The binder covers a surface of UPF0102 protein PA14_57490, from Pseudomonas aeruginosa, made up of an exposed strand, the face of an adjacent helix and several loops, including the C-terminal tail. Hydrophobic side chains lie near the middle, with charged and polar ones around them. All structures and binding effects described here are computed, and none has been measured.

Target sequence: MTDRESSRDKGRQAEELACAHLRRQGLATLGKNWTCRRGELDLVMLDGDTVVFVEVRSRRHRAWGGALESIDARKRQRLILSAELFLQQEARWAKRPCRFDVVTVDTSDGQSPPRLDWIQNAFDA

Starting binder, a 78-residue minibinder: MSVAEAREIRREFRREGPAAAERLYRELAREAREGLTPEERRSARAFMRFIEFEGYRFRVTYRVRGGRFELLRVVLLA

Modelled complex:
Amino acid sequence: MTDRESSRDKGRQAEELACAHLRRQGLATLGKNWTCRRGELDLVMLDGDTVVFVEVRSRRHRAWGGALESIDARKRQRLILSAELFLQQEARWAKRPCRFDVVTVDTSDGQSPPRLDWIQNAFDA
Amino acid sequence: MSVAEAREIRREFRREGPAAAERLYRELAREAREGLTPEERRSARAFMRFIEFEGYRFRVTYRVRGGRFELLRVVLLA
């Protein structure tokens, strides 16, 4: 566990919590913080035969609606292009079905464990 | 790859005739349908696959709902 001193450390904590949650649900990790020229993929998971691209969002203590607003069109485009590049480099999964999920991690209460909300098929490509 | 680029290629297929466009969509749908998993067959949610056909790469979005395969979107990537 790395020490937390910044907003970036809190983002990585959210990603680790999301990854751990998904692994408890039976998903395998294919990649974390995968970066390419088109963008970044927070988590890439395998759910049975399906490759799942997971966007992790951490939230402050705020009204419900703000955290669940759809990912804007520009961000969606970057995620889709990044997913394409990931699959071009990973031939063993290149022909698998895939989907985009969102995990929201709420640590605003200071509670342990933090609340997680897993939204499968958060948008269509 | 952009939406404008995809539209251009679709227009090109249309100029080859409606039958050519139908053939393309049928072949892409066949490829996606052939590989369907139990999850895809029962979830009623959209999935996507990246399919190469005749030297081009496509992103194909589809779902199975009520036992029916539905082709939702085709985007040419390269």

Each step makes substitutions in the binder and compares the result with the parent, the best design up to that point.

## Step 1: around helix 3

T37P, E39A, E40D and R49G are made together. Thr37 touches the target's Asp49, while Glu39 hydrogen-bonds to target Thr50 and forms a salt bridge with target Arg99. Glu40 and Arg49 rest on target Pro97, and Arg49 also bonds to the backbone of target Lys95.

Predicted affinity decreases sharply, and no reliable pose emerges. Shortening three side chains may strip too much from this edge.

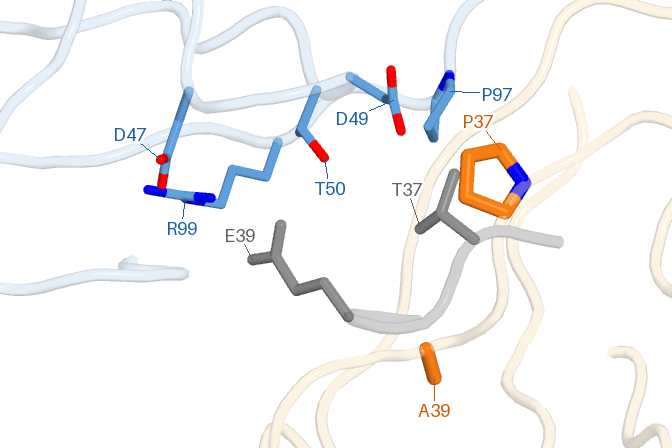
E39A and T37P, laid onto the parent's pose near target Asp49, Thr50 and Arg99, with old side chains gray, new ones orange and target residues blue. Only one of the repeated predictions is pictured each time, with dashes for its possible hydrogen bonds; a bond that most other predictions lack is treated as absent in the text.

## Step 2: the phenylalanines of strand 1

This step combines A46K, F47Q, F50R and R73V. Ala46 makes a backbone hydrogen bond to the target's Asn121, and Arg73 bonds to the backbone of its Ala125. Phe47 covers target Thr50 and Pro97; Phe50 meets target Glu84, Leu87 and Cys98.

The variant scores far below the parent and cannot be placed with confidence. Polar replacements for both rings probably suit these largely nonpolar contacts poorly.

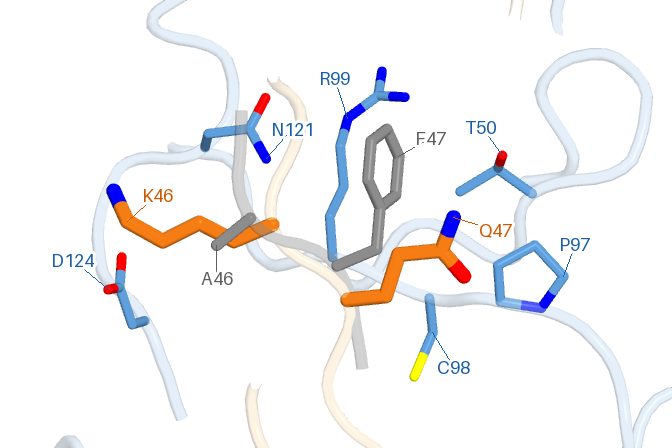
A46K and F47Q on the parent's pose, with target Thr50, Pro97 and Asn121.

## Step 3: across the sheet

The substitutions are M48L, R49F, T61I and L77Q. Met48 pairs backbone to backbone with the target's Cys98 and packs against that residue, Phe100 and Ala125. Arg49 contacts target Lys95 and Pro97, Thr61 grazes target Ala125, and Leu77 leans on target Glu84.

The modelled interface deteriorates badly. With the pose uncertain, no single substitution can be blamed.

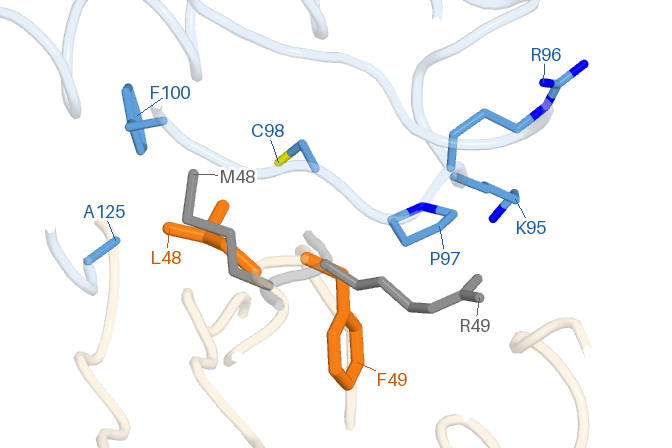
M48L and R49F overlaid on the parent's pose, beside target Pro97, Cys98 and Phe100.

## Step 4: positions 34 and 48

E34R changes a helix residue with no lasting target contact, and M48L changes the one paired with the target's Cys98.

The pair is expected to hurt. Leu48 keeps methionine's contacts, but binder Phe47 moves from target Pro97 to Arg99, and binder Arg59 loses target Ala125. Branched leucine may nudge its neighbours, though Arg34 could also contribute.

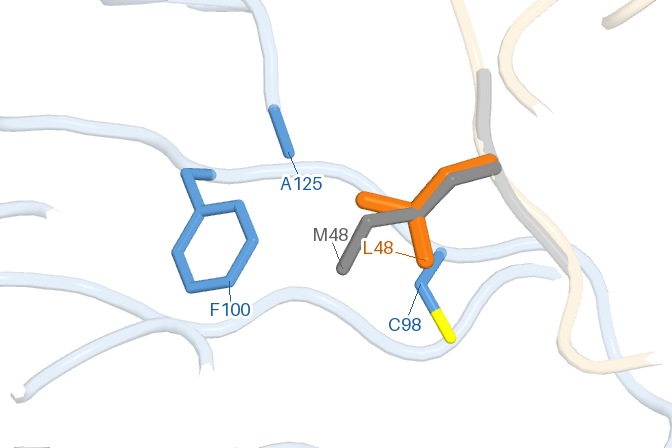
M48L against target Cys98, Phe100 and Ala125.

## Step 5: center and rim

Here M48L joins T37L, R45Y and R57K. Besides Met48's strand contacts, these involve Thr37 on the target's Asp49, Arg45 on its Gln120 and Asn121, and Arg57's salt bridge to its Glu84.

The design is much inferior by the score. Leu48 holds its contacts, but the pose shifts: Leu37 disengages, Tyr45 only brushes target Asn121, and Lys57 only brushes target Gln88. Binder Glu39 also loses its polar bonds, suggesting that strand pairing cannot compensate for a loosened rim.

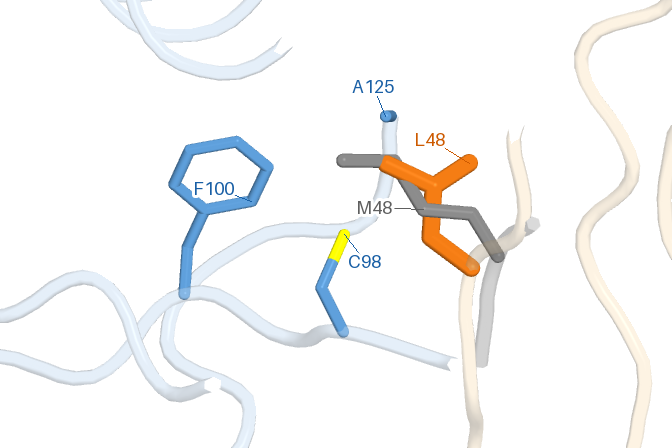
M48L with target Cys98, Phe100 and Ala125.

## Step 6: aromatic side chains

M1F, E40W, M48W and R57Y introduce four aromatics. Met1 has no steady target contact; the others touch the target's Pro97, Cys98 and Glu84, respectively.

A large decrease in predicted affinity follows, with no dependable pose. Tryptophan may be too bulky where the strands pair, and tyrosine cannot form Arg57's salt bridge.

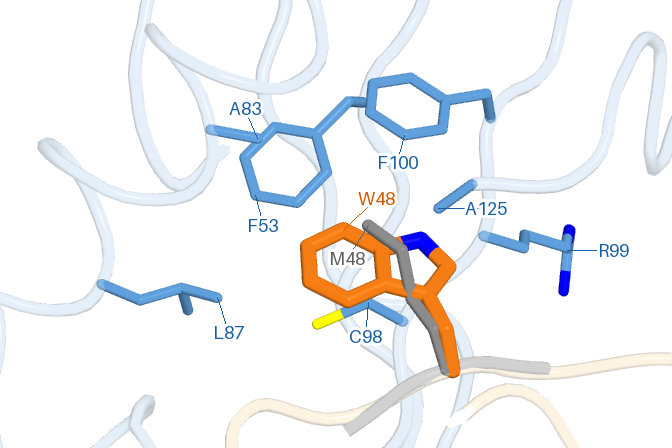
M48W among target Leu87, Cys98 and Phe100.

## Step 7: away from the interface

S2E, F13L, G35P and R65V all replace residues without stable target contacts.

The result scores below the parent. The new residues make no stable contacts either, so the interface offers no explanation; an effect on the binder's fold is possible.

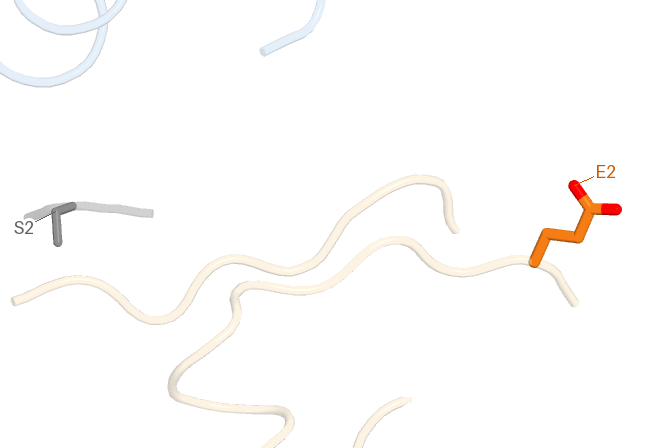
S2E, with the old binder laid onto the new pose and no target residue near enough to draw.

## Step 8: three arginines and a ring

The set is R45L, F47H, R59I and R73M. Arg45 lies against the target's Gln120 and Asn121, Phe47 against its Thr50 and Pro97, and Arg59 against its Ile80 and Ala125. Arg73 hydrogen-bonds to that same alanine.

These changes are expected to hurt greatly, and the binder finds no convincing position. Histidine may cover the proline less well, and methionine cannot supply Arg73's bond.

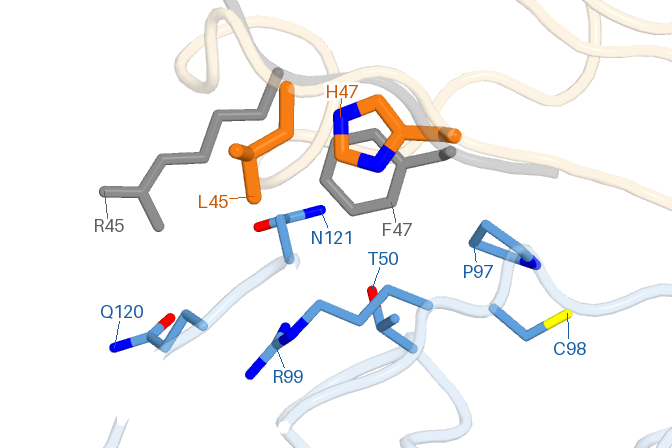
R45L and F47H on the parent's pose, near target Thr50, Pro97, Gln120 and Asn121.

## Step 9: strands 1 and 2

F47I accompanies R57H, R59H and Y62E. Phe47 packs on the target's Thr50 and Pro97, and Tyr62 just reaches the latter. The arginines contact target Glu84, Ile80 and Ala125.

The modelled interface deteriorates severely, leaving the pose unresolved. Losing the flat ring at 47 and the long cation at 57 are both plausible causes.

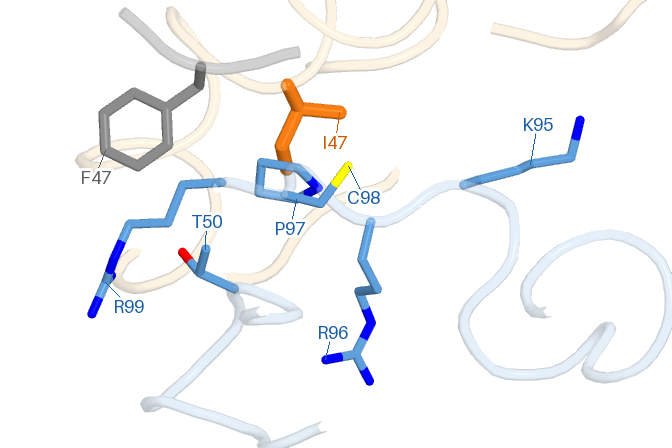
F47I overlaid on the parent's pose, with target Thr50 and Pro97.

## Step 10: the loop before strand 1

R45E and A46V alter neighbours that meet the target's tail, Arg45 at Gln120 and Asn121, and Ala46 through its backbone bond to Asn121.

The variant is far inferior by the score and lacks a trustworthy pose. Glutamate might be repelled by target Asp124, or valine might crowd the loop.

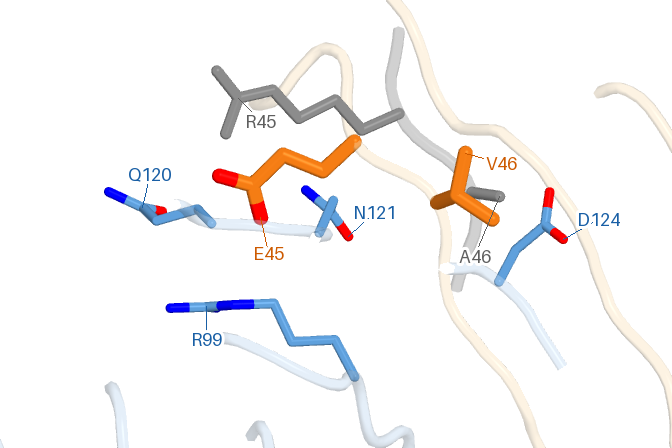
R45E and A46V beside target Gln120, Asn121 and Asp124.

## Step 11: two tyrosines

A46Y and R49Y replace the alanine bonded to the target's Asn121 and the arginine touching its Lys95 and Pro97.

Predicted affinity decreases steeply, and the placement becomes uncertain. The loop may have no room for a ring, although the change at 49 could matter as much.

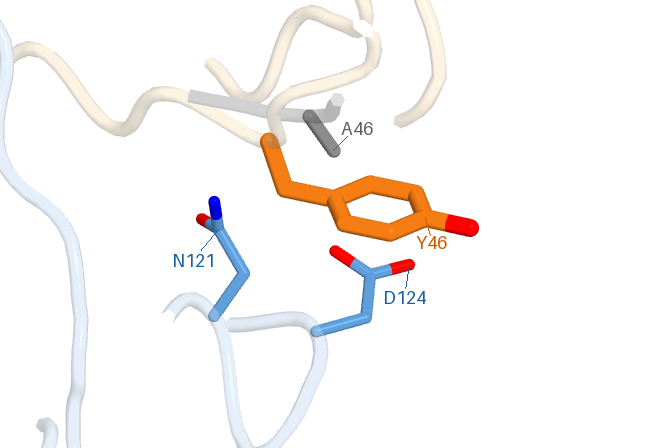
A46Y near target Asn121 and Asp124.

## Step 12: positions 40 and 47

E40D and F47W change two residues resting on the target's Pro97; Phe47 also touches its Thr50.

This design scores well below the parent. Asp40 loses contact, and Trp47 keeps only target Thr50. Binder Thr37 leaves target Asp49, and binder Glu39 loses its bond to target Thr50. A shorter acid and a larger ring may together lift this edge away.

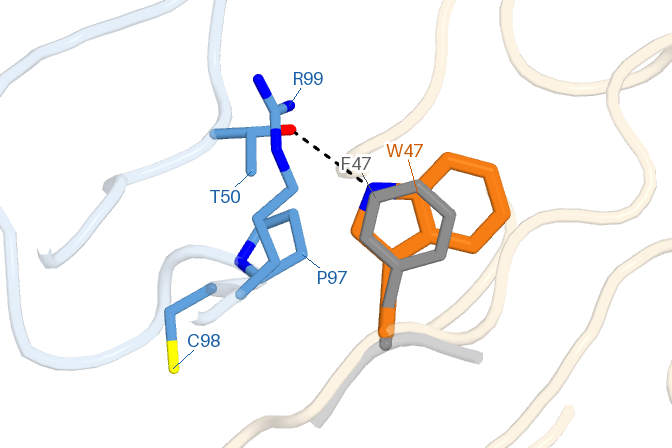
F47W with target Thr50, Pro97 and Arg99.

## Step 13: two arginines

R45H and R57I replace the arginine on the target's Gln120 and Asn121 and the one bridging to its Glu84.

The modelled interface deteriorates. His45 keeps both partners, but Ile57 scarcely reaches target Glu84. Binder Ala46 loses its backbone bond, while binder Glu39 gains one to target Asp49, close to that residue's like charge. The missing salt bridge is a likely cost.

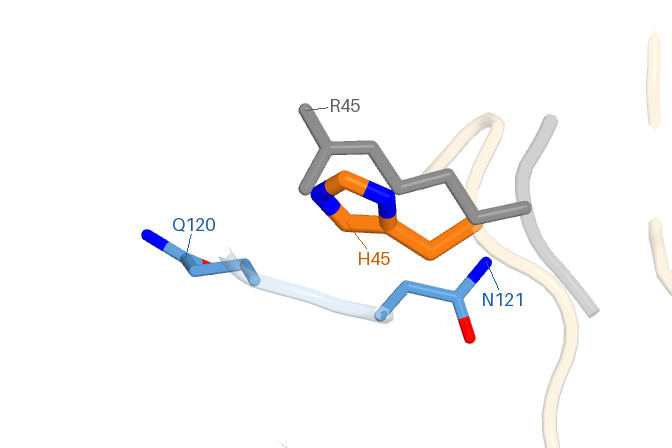
R45H against target Gln120 and Asn121.

## Step 14: along strand 1

R45I, F47Y, F50W and F53S come together. Arg45 touches the target's Gln120 and Asn121, Phe47 its Thr50 and Pro97, and Phe50 its Glu84, Leu87 and Cys98. Phe53 has no steady partner.

Predicted affinity increases, and this design becomes the parent. Tyr47 and Trp50 preserve their predecessors' contacts, Ile45 keeps only target Asn121, and Ser53 stays clear. Binder Ala46 trades its hydrogen bond for packing on target Asp124. Both aromatic contacts survive, but the pattern does not show which substitution brings the gain.

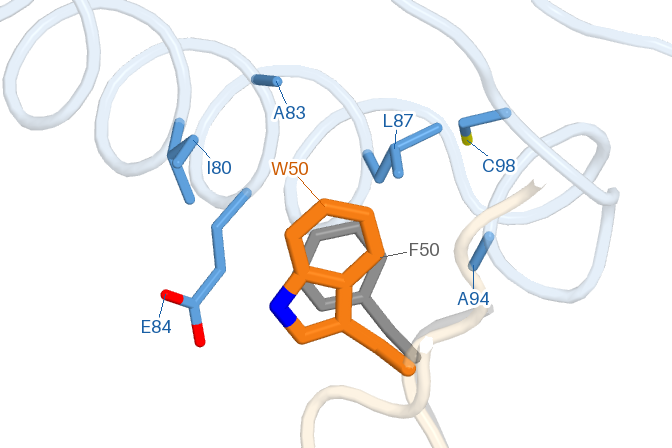
F50W among target Glu84, Leu87 and Cys98.

## Step 15: flanking positions

The new parent receives E40K, A46S, R57Y and L72G. Glu40 touches the target's Pro97, and Arg57 bridges to its Glu84. Ala46 packs on target Asp124, which Leu72 grazes.

The combination is expected to hurt considerably and yields no credible pose. It removes the salt bridge, and glycine may destabilize the binder's third strand.

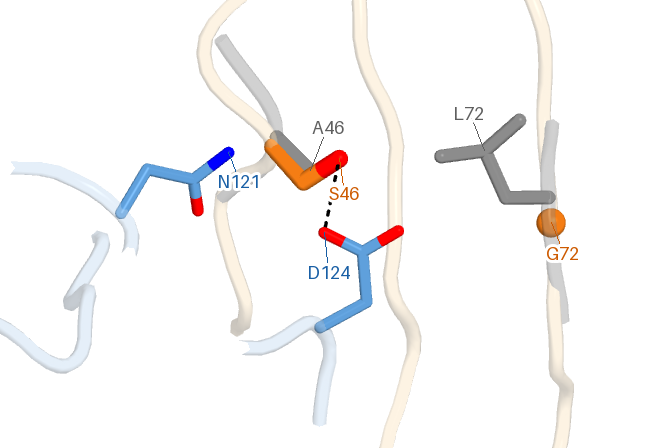
A46S and L72G near target Asn121 and Asp124.

## Step 16: positions 46 and 50

A46P replaces the alanine on the target's Asp124, and W50F restores phenylalanine against its Glu84, Leu87 and Cys98.

The variant is inferior by the score. Phe50 keeps those partners and adds target Ile80, but Pro46 barely meets target Asn121, and binder Ile45 loses it. Proline, rigid and lacking a backbone NH, seems the likelier liability.

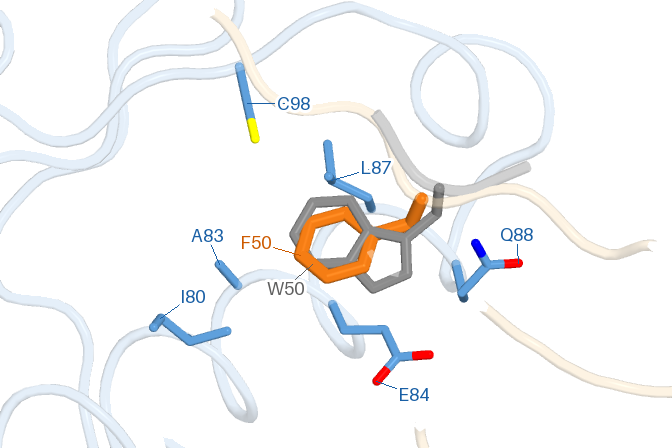
W50F with target Ile80, Glu84, Leu87 and Cys98.

## Step 17: positions 50 and 59

W50F is now paired with R59M. Trp50 contacts the target's Glu84, Leu87 and Cys98, and Arg59 its Ile80 and Ala125.

The modelled interface improves, making this the parent. Phe50 extends its packing to target Ile80 and Ala83, while Met59 touches only Ile80. Uncharged methionine plausibly suits that hydrophobic spot and may let the ring settle closer, though neither change is tested alone.

The gain comes despite binder Glu39 losing its salt bridge, Ile45 leaving target Asn121 and Ala46 leaving target Asp124. Glu39 now bonds to the backbone of target Asp49, near its like charge, and binder Arg57 approaches target Arg38.

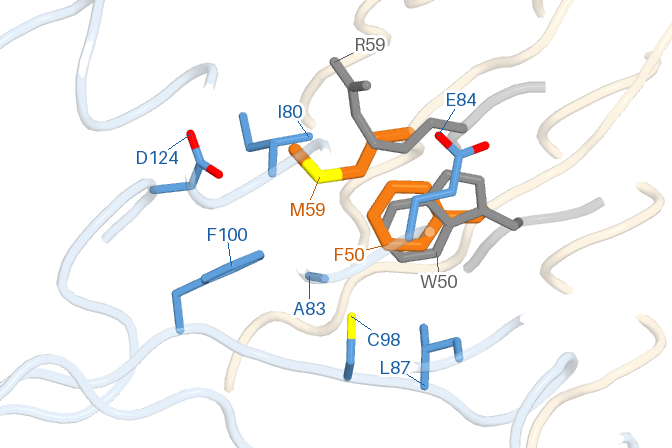
W50F and R59M beside target Ile80, Ala83, Glu84 and Leu87.

## Step 18: the periphery

The substitutions are E40L, A46Y, R49K and R73E. In this parent, Glu40 and Arg49 rest on the target's Pro97, and Ala46 again bonds to its Asn121. Arg73 sits near target Arg76 and forms a salt bridge with target Asp124.

The design scores far below the parent, with no well-defined pose. Glu73 would face an acid, and tyrosine may again crowd position 46.

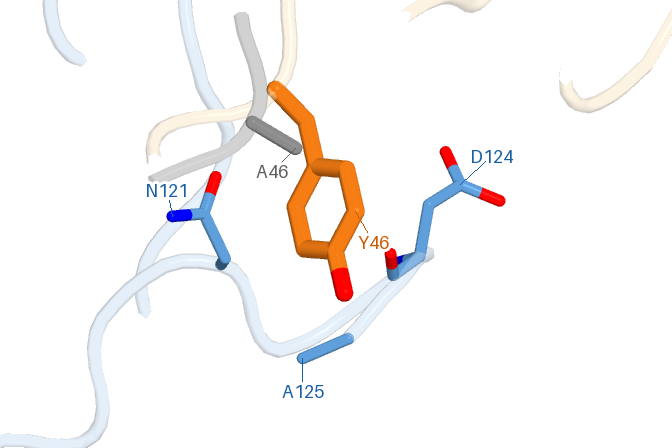
A46Y laid onto the parent's pose, with target Asn121, Asp124 and Ala125.

## What the predictions favor

The best design comes from step 17 and carries R45I, F47Y, F53S and R59M. It scores far above the start, and its modelled interface is confident.

Final binder: MSVAEAREIRREFRREGPAAAERLYRELAREAREGLTPEERRSAIAYMRFIESEGYRFMVTYRVRGGRFELLRVVLLA

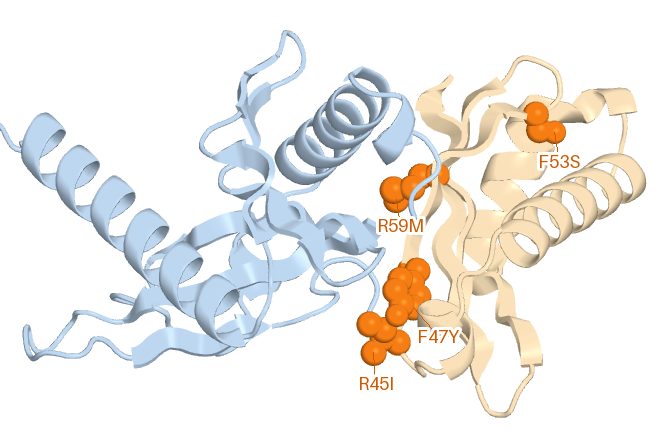
The final complex, with the target pale blue, the binder pale orange and side chains that differ from the start as orange spheres.

The predictions favor an interface built on binder strand 1. Met48 pairs with the target's Cys98 and packs on its Phe100. Position 47 suits phenylalanine or tyrosine over target Thr50 and Pro97, and position 50 suits an aromatic ring against the target helix at Leu87. In the best design, binder Phe50, Met59 and Leu77 form a hydrophobic group around target Ile80.

At the rim, the predictions favor binder Arg57 and Arg73 opposite target Glu84 and Asp124, the long chains of binder Glu40 and Arg49 on target Pro97, and a small alanine at 46 beside target Asn121. Arginine is dispensable at binder positions 45 and 59, as is the salt bridge to target Arg99.

Since every step changes several residues, the cautions are inferences. The predictions argue against enlarging Ala46, replacing Met48 with leucine or tryptophan, giving up the rings at 47 and 50, and removing the rim arginines that pair with the target's acids.